# A nanobody against DOPA 4,5-dioxygenase, one replacement at a time

The target is a DOPA 4,5-dioxygenase from Burkholderiaceae, or possibly one domain of it. The nanobody's site is a helical surface and the loops beside it, where small and nonpolar side chains lie among charged ones.

Target sequence: MGPDPAPRLDPEPFPQDTSPGNQRHAKQAPAEIAHNDRSPFPTSRSPFMTLLDPASIDSWHAHVYFDADSRDAAWALRKVIDEQLGARVQLGRFHERPVGPHPMWSYQLAFDGSQLTPVLGWLALNHGALDVFVHPNTGDALRDHRDCAVWIGRSHQLRLEALFG

Starting nanobody sequence: EVQLVESGGGLVQPGRSLTLSCAASGFTIDRNFMGWYRQAPGKQRELVAAILLSYTIYADSVKGRFTISRDNAKNSIYLQMNSLRPEDTALYYCAAFVRSGESAKYWGQGTQVTVSS

Structure prediction before any mutation:
Amino acid sequence: MGPDPAPRLDPEPFPQDTSPGNQRHAKQAPAEIAHNDRSPFPTSRSPFMTLLDPASIDSWHAHVYFDADSRDAAWALRKVIDEQLGARVQLGRFHERPVGPHPMWSYQLAFDGSQLTPVLGWLALNHGALDVFVHPNTGDALRDHRDCAVWIGRSHQLRLEALFG
Amino acid sequence: EVQLVESGGGLVQPGRSLTLSCAASGFTIDRNFMGWYRQAPGKQRELVAAILLSYTIYADSVKGRFTISRDNAKNSIYLQMNSLRPEDTALYYCAAFVRSGESAKYWGQGTQVTVSS
Repeated sequence: MGPDPAPRLDPEPFPQDTSPGNQRHAKQAPAEIAHNDRSPFPTSRSPFMTLLDPASIDSWHAHVYFDADSRDAAWALRKVIDEQLGARVQLGRFHERPVGPHPMWSYQLAFDGSQLTPVLGWLALNHGALDVFVHPNTGDALRDHRDCAVWIGRSHQLRLEALFG
Repeated sequence: EVQLVESGGGLVQPGRSLTLSCAASGFTIDRNFMGWYRQAPGKQRELVAAILLSYTIYADSVKGRFTISRDNAKNSIYLQMNSLRPEDTALYYCAAFVRSGESAKYWGQGTQVTVSS
């Protein structure tokens, strides 16, 4: 069995424009004040506009984190992932250095939402001592990484400044 | 407490066989990376063989001669070493990657294999 690396895949996500995101929520619409305005909706830009719809998620990434000490374990897990989940995910490059916002070495799994349950379930059960950072892709890279993180194992401090350029 | 205890090393003639054993305690091995590493005098420690779930790895220099195996009931891994060569002479270490406290990588004390005529 030759050690043939997986084909190179998409680069790490880079920050999109940081368009003014949601500043403040919220569902704190004022109590009904109906003297002269019987609108069923608030007249200001409503806090319900701050609820994010899961249908806006374009895809998911999972990043398996490792370092020099766990490098062999991470490579072995990557091979098992390719065997068991290869039809569901695209495997990224095996980075033996920190890239983008990731504070450690890593590789990426990219998948769509239809694969979330089997991929997340498999990773939750089989990640061993390796930590996995999972996030959606919604077009707002800072929010996706900072606010929408799902961790399997221990969490880590991301290098979020890398998302600005 | 995670512990790994190797056994089975010794002095053998070229072409002969040995089986190394590594008994693990403090964790279950079935879903954790387990491996055999070796270090010859003056050289860096290198991976010889490893097992994780359904996947096994072998160094090119030992493929076809060495076989790693796992017995979950005995919480142990083994290294069957056939057709031994003088170049296989080294201190052989069992290693595990398992989260326990602050550390994630654990080593046994090592067992010496010497292949000499």

Residues are numbered sequentially along each chain, not by an antibody scheme. The target's helix from Asp72 to Gln84 faces the binder's CDR1, CDR2 and framework, while the target's loops around Ser70, Ala129 and Arg154 meet CDR3. All structures and binding effects here are computed, and only experiments could confirm them. Each variant is compared with the parent sequence, meaning the best design up to that point.

## 1. p.Arg31Ser

The CDR1 replacement p.Arg31Ser is predicted to be damaging. The binder's Arg31 hydrogen bonds to Asn126 of the target, whereas serine makes no consistent contact. Serine can also donate a hydrogen bond, but it is probably too short to bridge this gap. The parent sequence keeps its arginine.

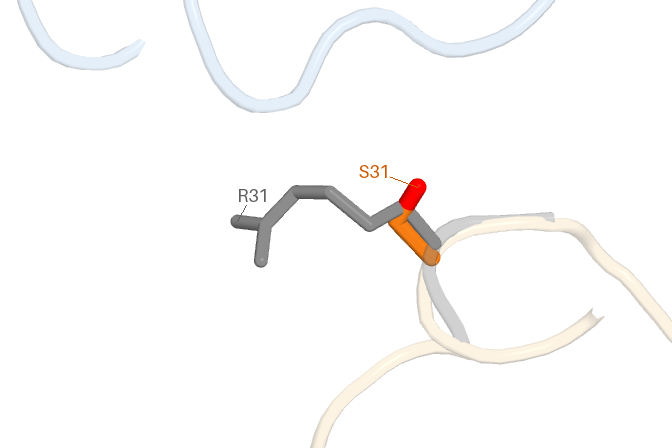
Close-up of p.Arg31Ser with the parent laid onto the variant's pose, the old side chain gray and the new one orange; target residues, blue in other close-ups, are too distant to be drawn. Dashes in these pictures mark polar contacts in a single prediction; the text counts only contacts that most of the models share.

## 2. p.Phe33Asn

Also in CDR1, p.Phe33Asn is computed to be strongly unfavorable. Phenylalanine lies against the target's Asp72, Ala73 and Ala76, and with asparagine the nanobody cannot be placed reliably on the target. Alanines leave a shallow surface on a helix, and a broad, flat ring plausibly covers it in a way that a small amide cannot. Phe33 stays in the binder.

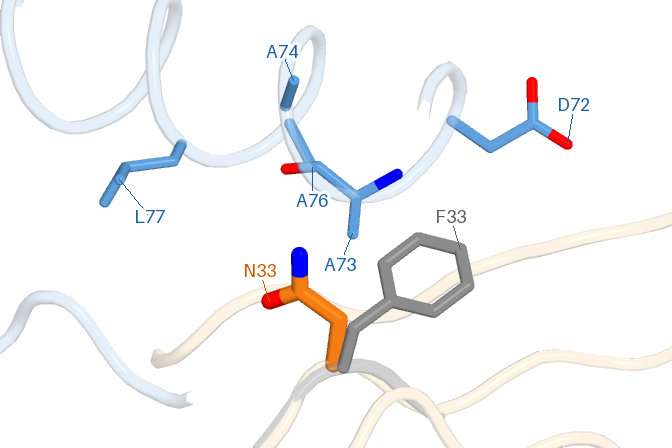
The p.Phe33Asn variant laid onto the parent's pose, beside target residues Asp72, Ala73, Ala76 and Leu77.

## 3. p.Ile57Leu

In CDR2, p.Ile57Leu is predicted to be tolerated, with no real gain. Isoleucine rests on the target's Ala76, while leucine finds no lasting partner. The nanobody shifts, and its Leu52 picks up the target's Val80, so one nonpolar contact may compensate for another. The replacement is not carried forward.

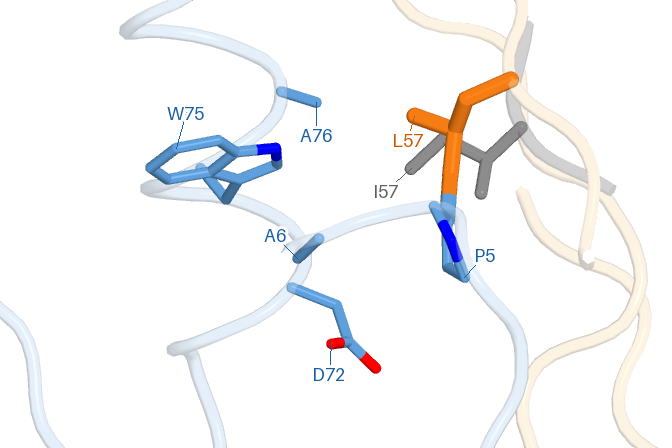
The p.Ile57Leu replacement with target residues including Asp72, Trp75 and Ala76.

## 4. p.Arg99Trp

The CDR3 variant p.Arg99Trp is computed to be neutral. Arginine forms a salt bridge with the target's Asp131, hydrogen bonds to the backbone of its Ala129, and leans on both Ala129 and Arg154, which puts like charges close together. Tryptophan keeps only the packing. Elsewhere, the binder's Ser103 gains a hydrogen bond to the target backbone at Ala129, and the binder's Lys105 loses its bond to the target backbone at Asp69.

Relief of the charge repulsion and the new bond may roughly offset the lost polar interactions. The parent sequence is unchanged.

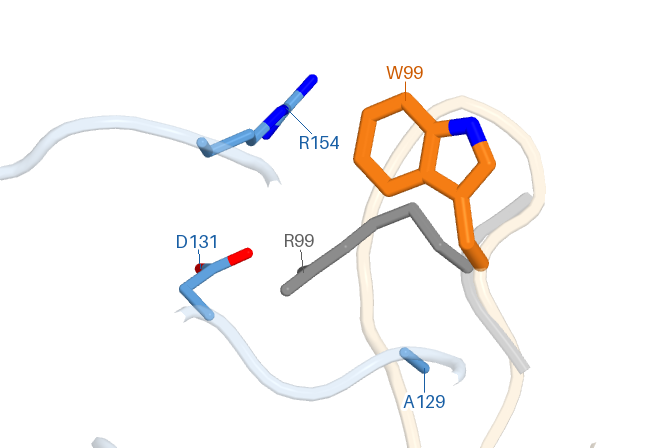
The p.Arg99Trp replacement beside the target's Ala129, Asp131 and Arg154.

## 5. p.Leu53Met

Back in CDR2, p.Leu53Met is predicted to be tolerated. Leucine touches the target's Val80, Trp122 and Asn126, and methionine retains only Asn126. As the pose adjusts, the binder's neighboring Leu52 takes up contact with the target's Val80. A flexible nonpolar side chain of similar size seems an adequate substitute, but it brings no benefit and leucine is retained.

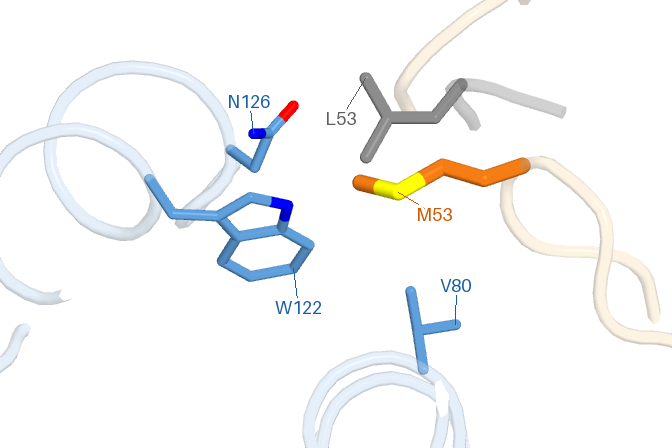
The p.Leu53Met replacement facing Val80, Trp122 and Asn126 of the target.

## 6. p.Leu53Thr

At the same position, p.Leu53Thr is computed to be unfavorable. Threonine only grazes the target's Val80 and loses leucine's contacts with its Trp122 and Asn126. The binder's Leu52 again gains contact with the target's Val80, so that adjustment cannot explain the difference from methionine. More likely, the position needs a longer nonpolar side chain, and threonine is too short and polar. The variant is set aside.

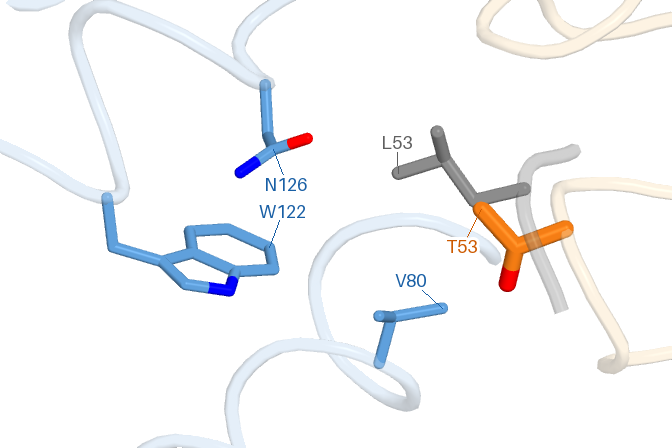
The p.Leu53Thr replacement with the target's Val80, Trp122 and Asn126.

## 7. p.Phe97Trp

Enlarging a CDR3 ring through p.Phe97Trp is predicted to be damaging. Phenylalanine sits between Ser70 and Ala73 on one part of the target and Ala129 and Leu130 on another. Tryptophan contacts the target's Asp69, Ser70 and Ala73 but lets go of the other loop. The nanobody moves, and its Lys105 loses the hydrogen bond to the target backbone at Asp69. The indole is probably too bulky for this junction, and the parent sequence stands.

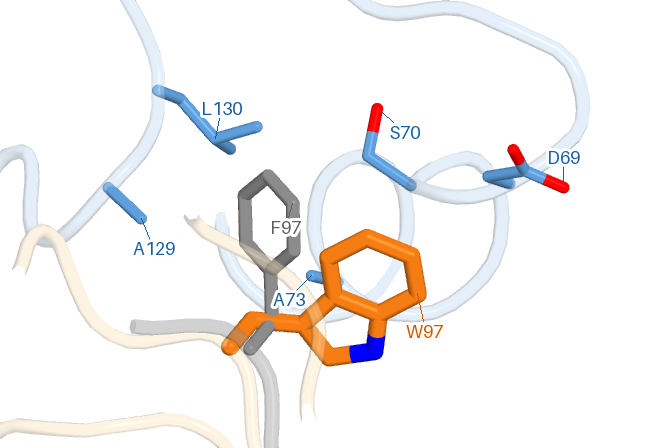
The p.Phe97Trp replacement among target residues Asp69, Ser70, Ala73, Ala129 and Leu130.

## 8. p.Tyr55Trp

The CDR2 replacement p.Tyr55Trp is computed to make essentially no difference. Tyrosine and tryptophan both lie against Ala76, Lys79 and Val80 of the target helix. There appears to be room for the larger ring system, but its extra surface finds no new partner. It is not adopted.

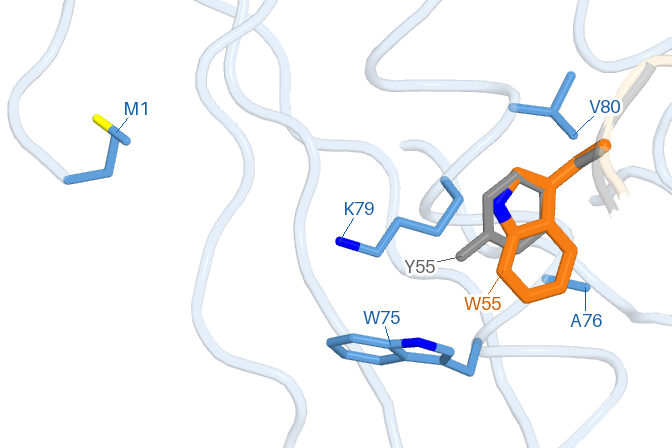
The p.Tyr55Trp replacement near the target's Trp75, Ala76, Lys79 and Val80.

## 9. p.Phe33Ile

In CDR1, p.Phe33Ile is predicted to be severely damaging. Without the ring that covers the target's Asp72, Ala73 and Ala76, there is again no dependable model of the complex. Since isoleucine is nonpolar and still fares badly, as asparagine does, hydrophobicity alone seems insufficient. The size and flat shape of phenylalanine probably matter, and it remains in place.

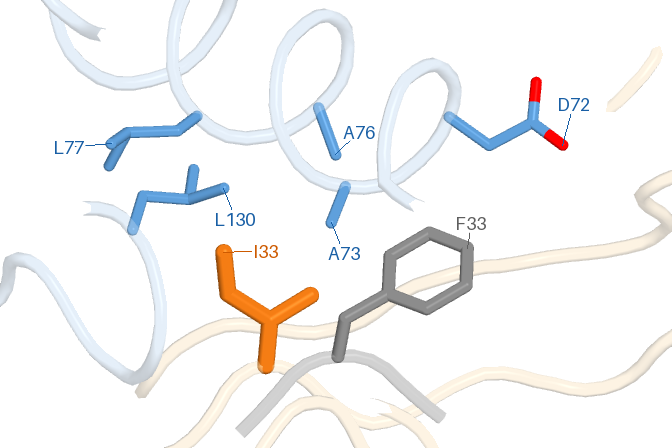
The p.Phe33Ile replacement with target residues Asp72, Ala73, Ala76, Leu77 and Leu130.

## 10. p.Leu52Tyr

The variant p.Leu52Tyr, in CDR2, is predicted to be tolerated. Tyrosine preserves leucine's packing against the target's Ala76 and Leu77 and adds a hydrogen bond to the target backbone at His127. That bond yields no net advantage, perhaps because the hydroxyl must give up bonds to water to make it. The parent sequence keeps leucine.

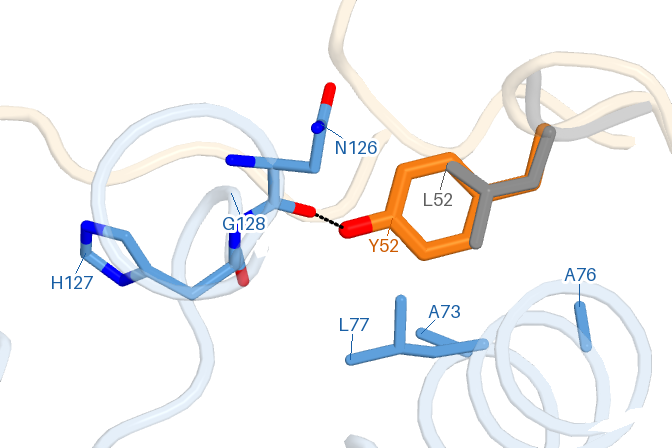
The p.Leu52Tyr replacement with target residues including Ala76, Leu77 and His127.

## 11. p.Phe97Leu

In CDR3, p.Phe97Leu is predicted to be advantageous. Leucine reaches the same target residues as phenylalanine: Ser70, Ala73, Ala129 and Leu130. The differences lie further along the binder's loop, where Ser103 now rests on the target's Ala129 and hydrogen bonds to its backbone. The charge of the binder's Arg99 is also no longer close to that of the target's Arg154.

Taken with the tryptophan result, this suggests a tight junction, where a smaller nonpolar side chain spans both sides and lets the rest of CDR3 settle. This variant becomes the parent sequence.

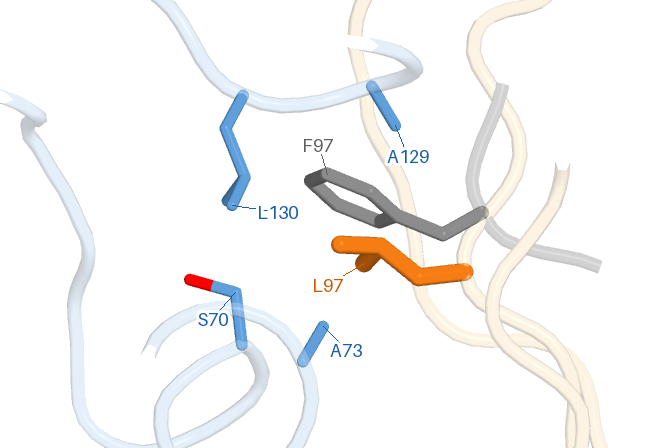
The p.Phe97Leu replacement among the target's Ser70, Ala73, Ala129 and Leu130.

## 12. p.Tyr55Val

On this new parent sequence, the CDR2 replacement p.Tyr55Val is computed to be favorable. Valine gives up tyrosine's contact with the target's Ala76 but keeps those with Lys79 and Val80. The binder's Ile57 now reaches the target's Lys79 too.

Tryptophan was neutral here, so the outcome does not simply track size. A compact, branched side chain may let this part of CDR2 fit the helix better than either ring does. The replacement is carried forward alongside p.Phe97Leu.

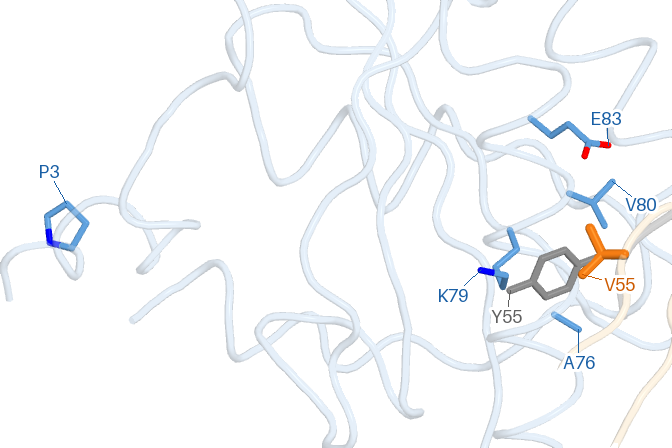
The p.Tyr55Val replacement beside target residues Ala76, Lys79, Val80 and Glu83.

## 13. p.Leu52Asp

Introducing a charge into CDR2 with p.Leu52Asp is predicted to be highly damaging. Leucine covers the target's Ala76 and Leu77. In the variant's altered pose, aspartate instead forms a salt bridge with the target's Arg146, close to the like charge of its Asp147, and the binder's Glu102 no longer rests on the target's Arg154.

Leucine and tyrosine both offer the helix a nonpolar surface, whereas burying a carboxylate there would be costly. The new salt bridge is therefore probably a symptom of displacement. The binder keeps Leu52.

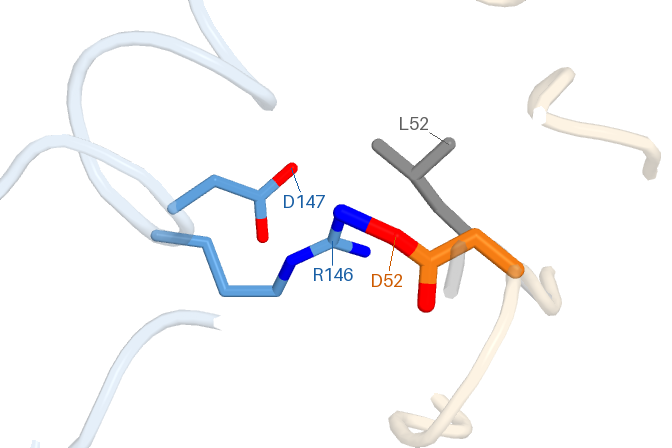
The p.Leu52Asp replacement, with the parent laid onto the variant's pose, near the target's Arg146 and Asp147.

## 14. p.Glu102Val

The CDR3 replacement p.Glu102Val is predicted to be tolerated. Glutamate lies against the target's Arg154 and forms a salt bridge with it, while valine makes only glancing contact. The contacts do not explain why this loss costs so little, although salt bridges exposed to water often contribute weakly. Glutamate stays in the parent sequence.

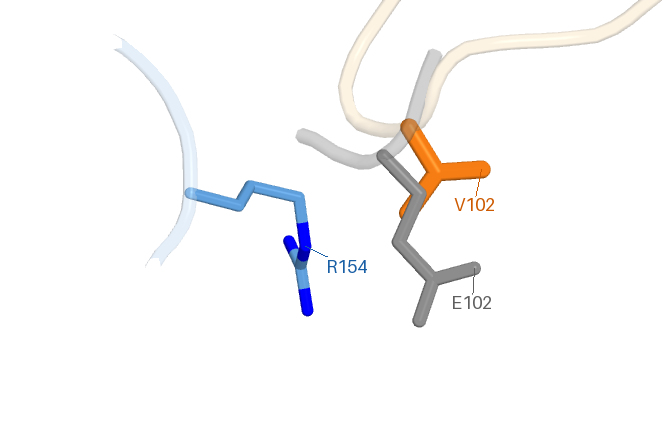
The p.Glu102Val replacement next to Arg154 of the target.

## 15. p.Ile57Leu

Repeated in a binder that now carries Val55 and Leu97, p.Ile57Leu is again computed to be neutral. Isoleucine contacts the target's Ala76 and Lys79, and leucine keeps both while adding Trp75. The same CDR2 replacement thus loses contact in one background and gains it in another with no change in outcome, which suggests that exact packing here matters little. Isoleucine is retained.

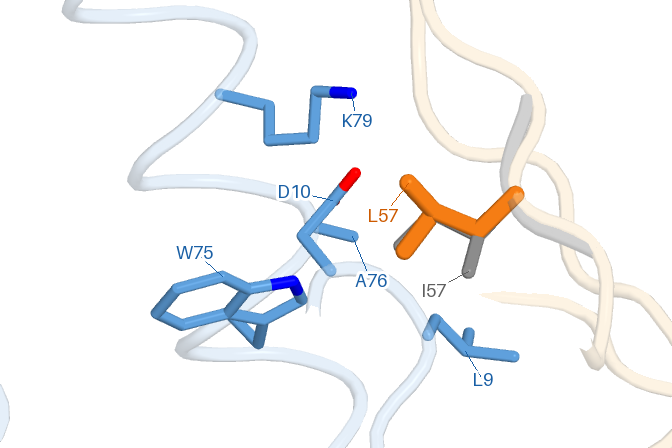
The p.Ile57Leu replacement, with the parent laid onto the variant's pose, beside target residues including Trp75, Ala76 and Lys79.

## The resulting design

The best design combines p.Tyr55Val and p.Phe97Leu. It is computed to be far more favorable than the starting nanobody, and its interface is modelled with confidence.

Final nanobody sequence: EVQLVESGGGLVQPGRSLTLSCAASGFTIDRNFMGWYRQAPGKQRELVAAILLSVTIYADSVKGRFTISRDNAKNSIYLQMNSLRPEDTALYYCAALVRSGESAKYWGQGTQVTVSS

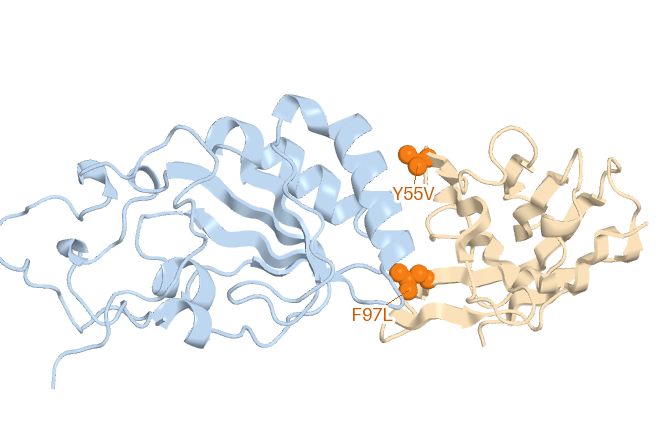
The whole complex, with the target pale blue, the binder pale orange and the side chains introduced by p.Tyr55Val and p.Phe97Leu as orange spheres.

## What this target wants from a binder

The predictions favor well-fitted nonpolar cover over the target's Ala73, Ala76, Leu77 and Val80. On the binder, that means the phenylalanine ring at 33, leucine or tyrosine at 52, leucine or methionine at 53, and valine in preference to a ring at 55. Isoleucine and leucine serve equally at 57. At binder position 97, where the target helix meets the loop bearing Ala129 and Leu130, leucine is preferred to either aromatic residue.

Polar contacts surround this core. The predictions favor the long side chain of the binder's Arg31, which in the final model hydrogen bonds to the target's Asn126 and the backbone of its Leu125. The binder's Tyr37 and Ser54 bond to the target's Asp72 and Glu83, respectively, and the binder's Ser103 and Lys105 to the target backbone, although these positions are untested. The salt bridges from the binder's Arg99 and Glu102 each appear replaceable.

The changes to avoid in the binder, according to the predictions, are above all losing the ring at 33 or placing a negative charge at 52, followed by short polar side chains at 31 or 53 and extra bulk at 97.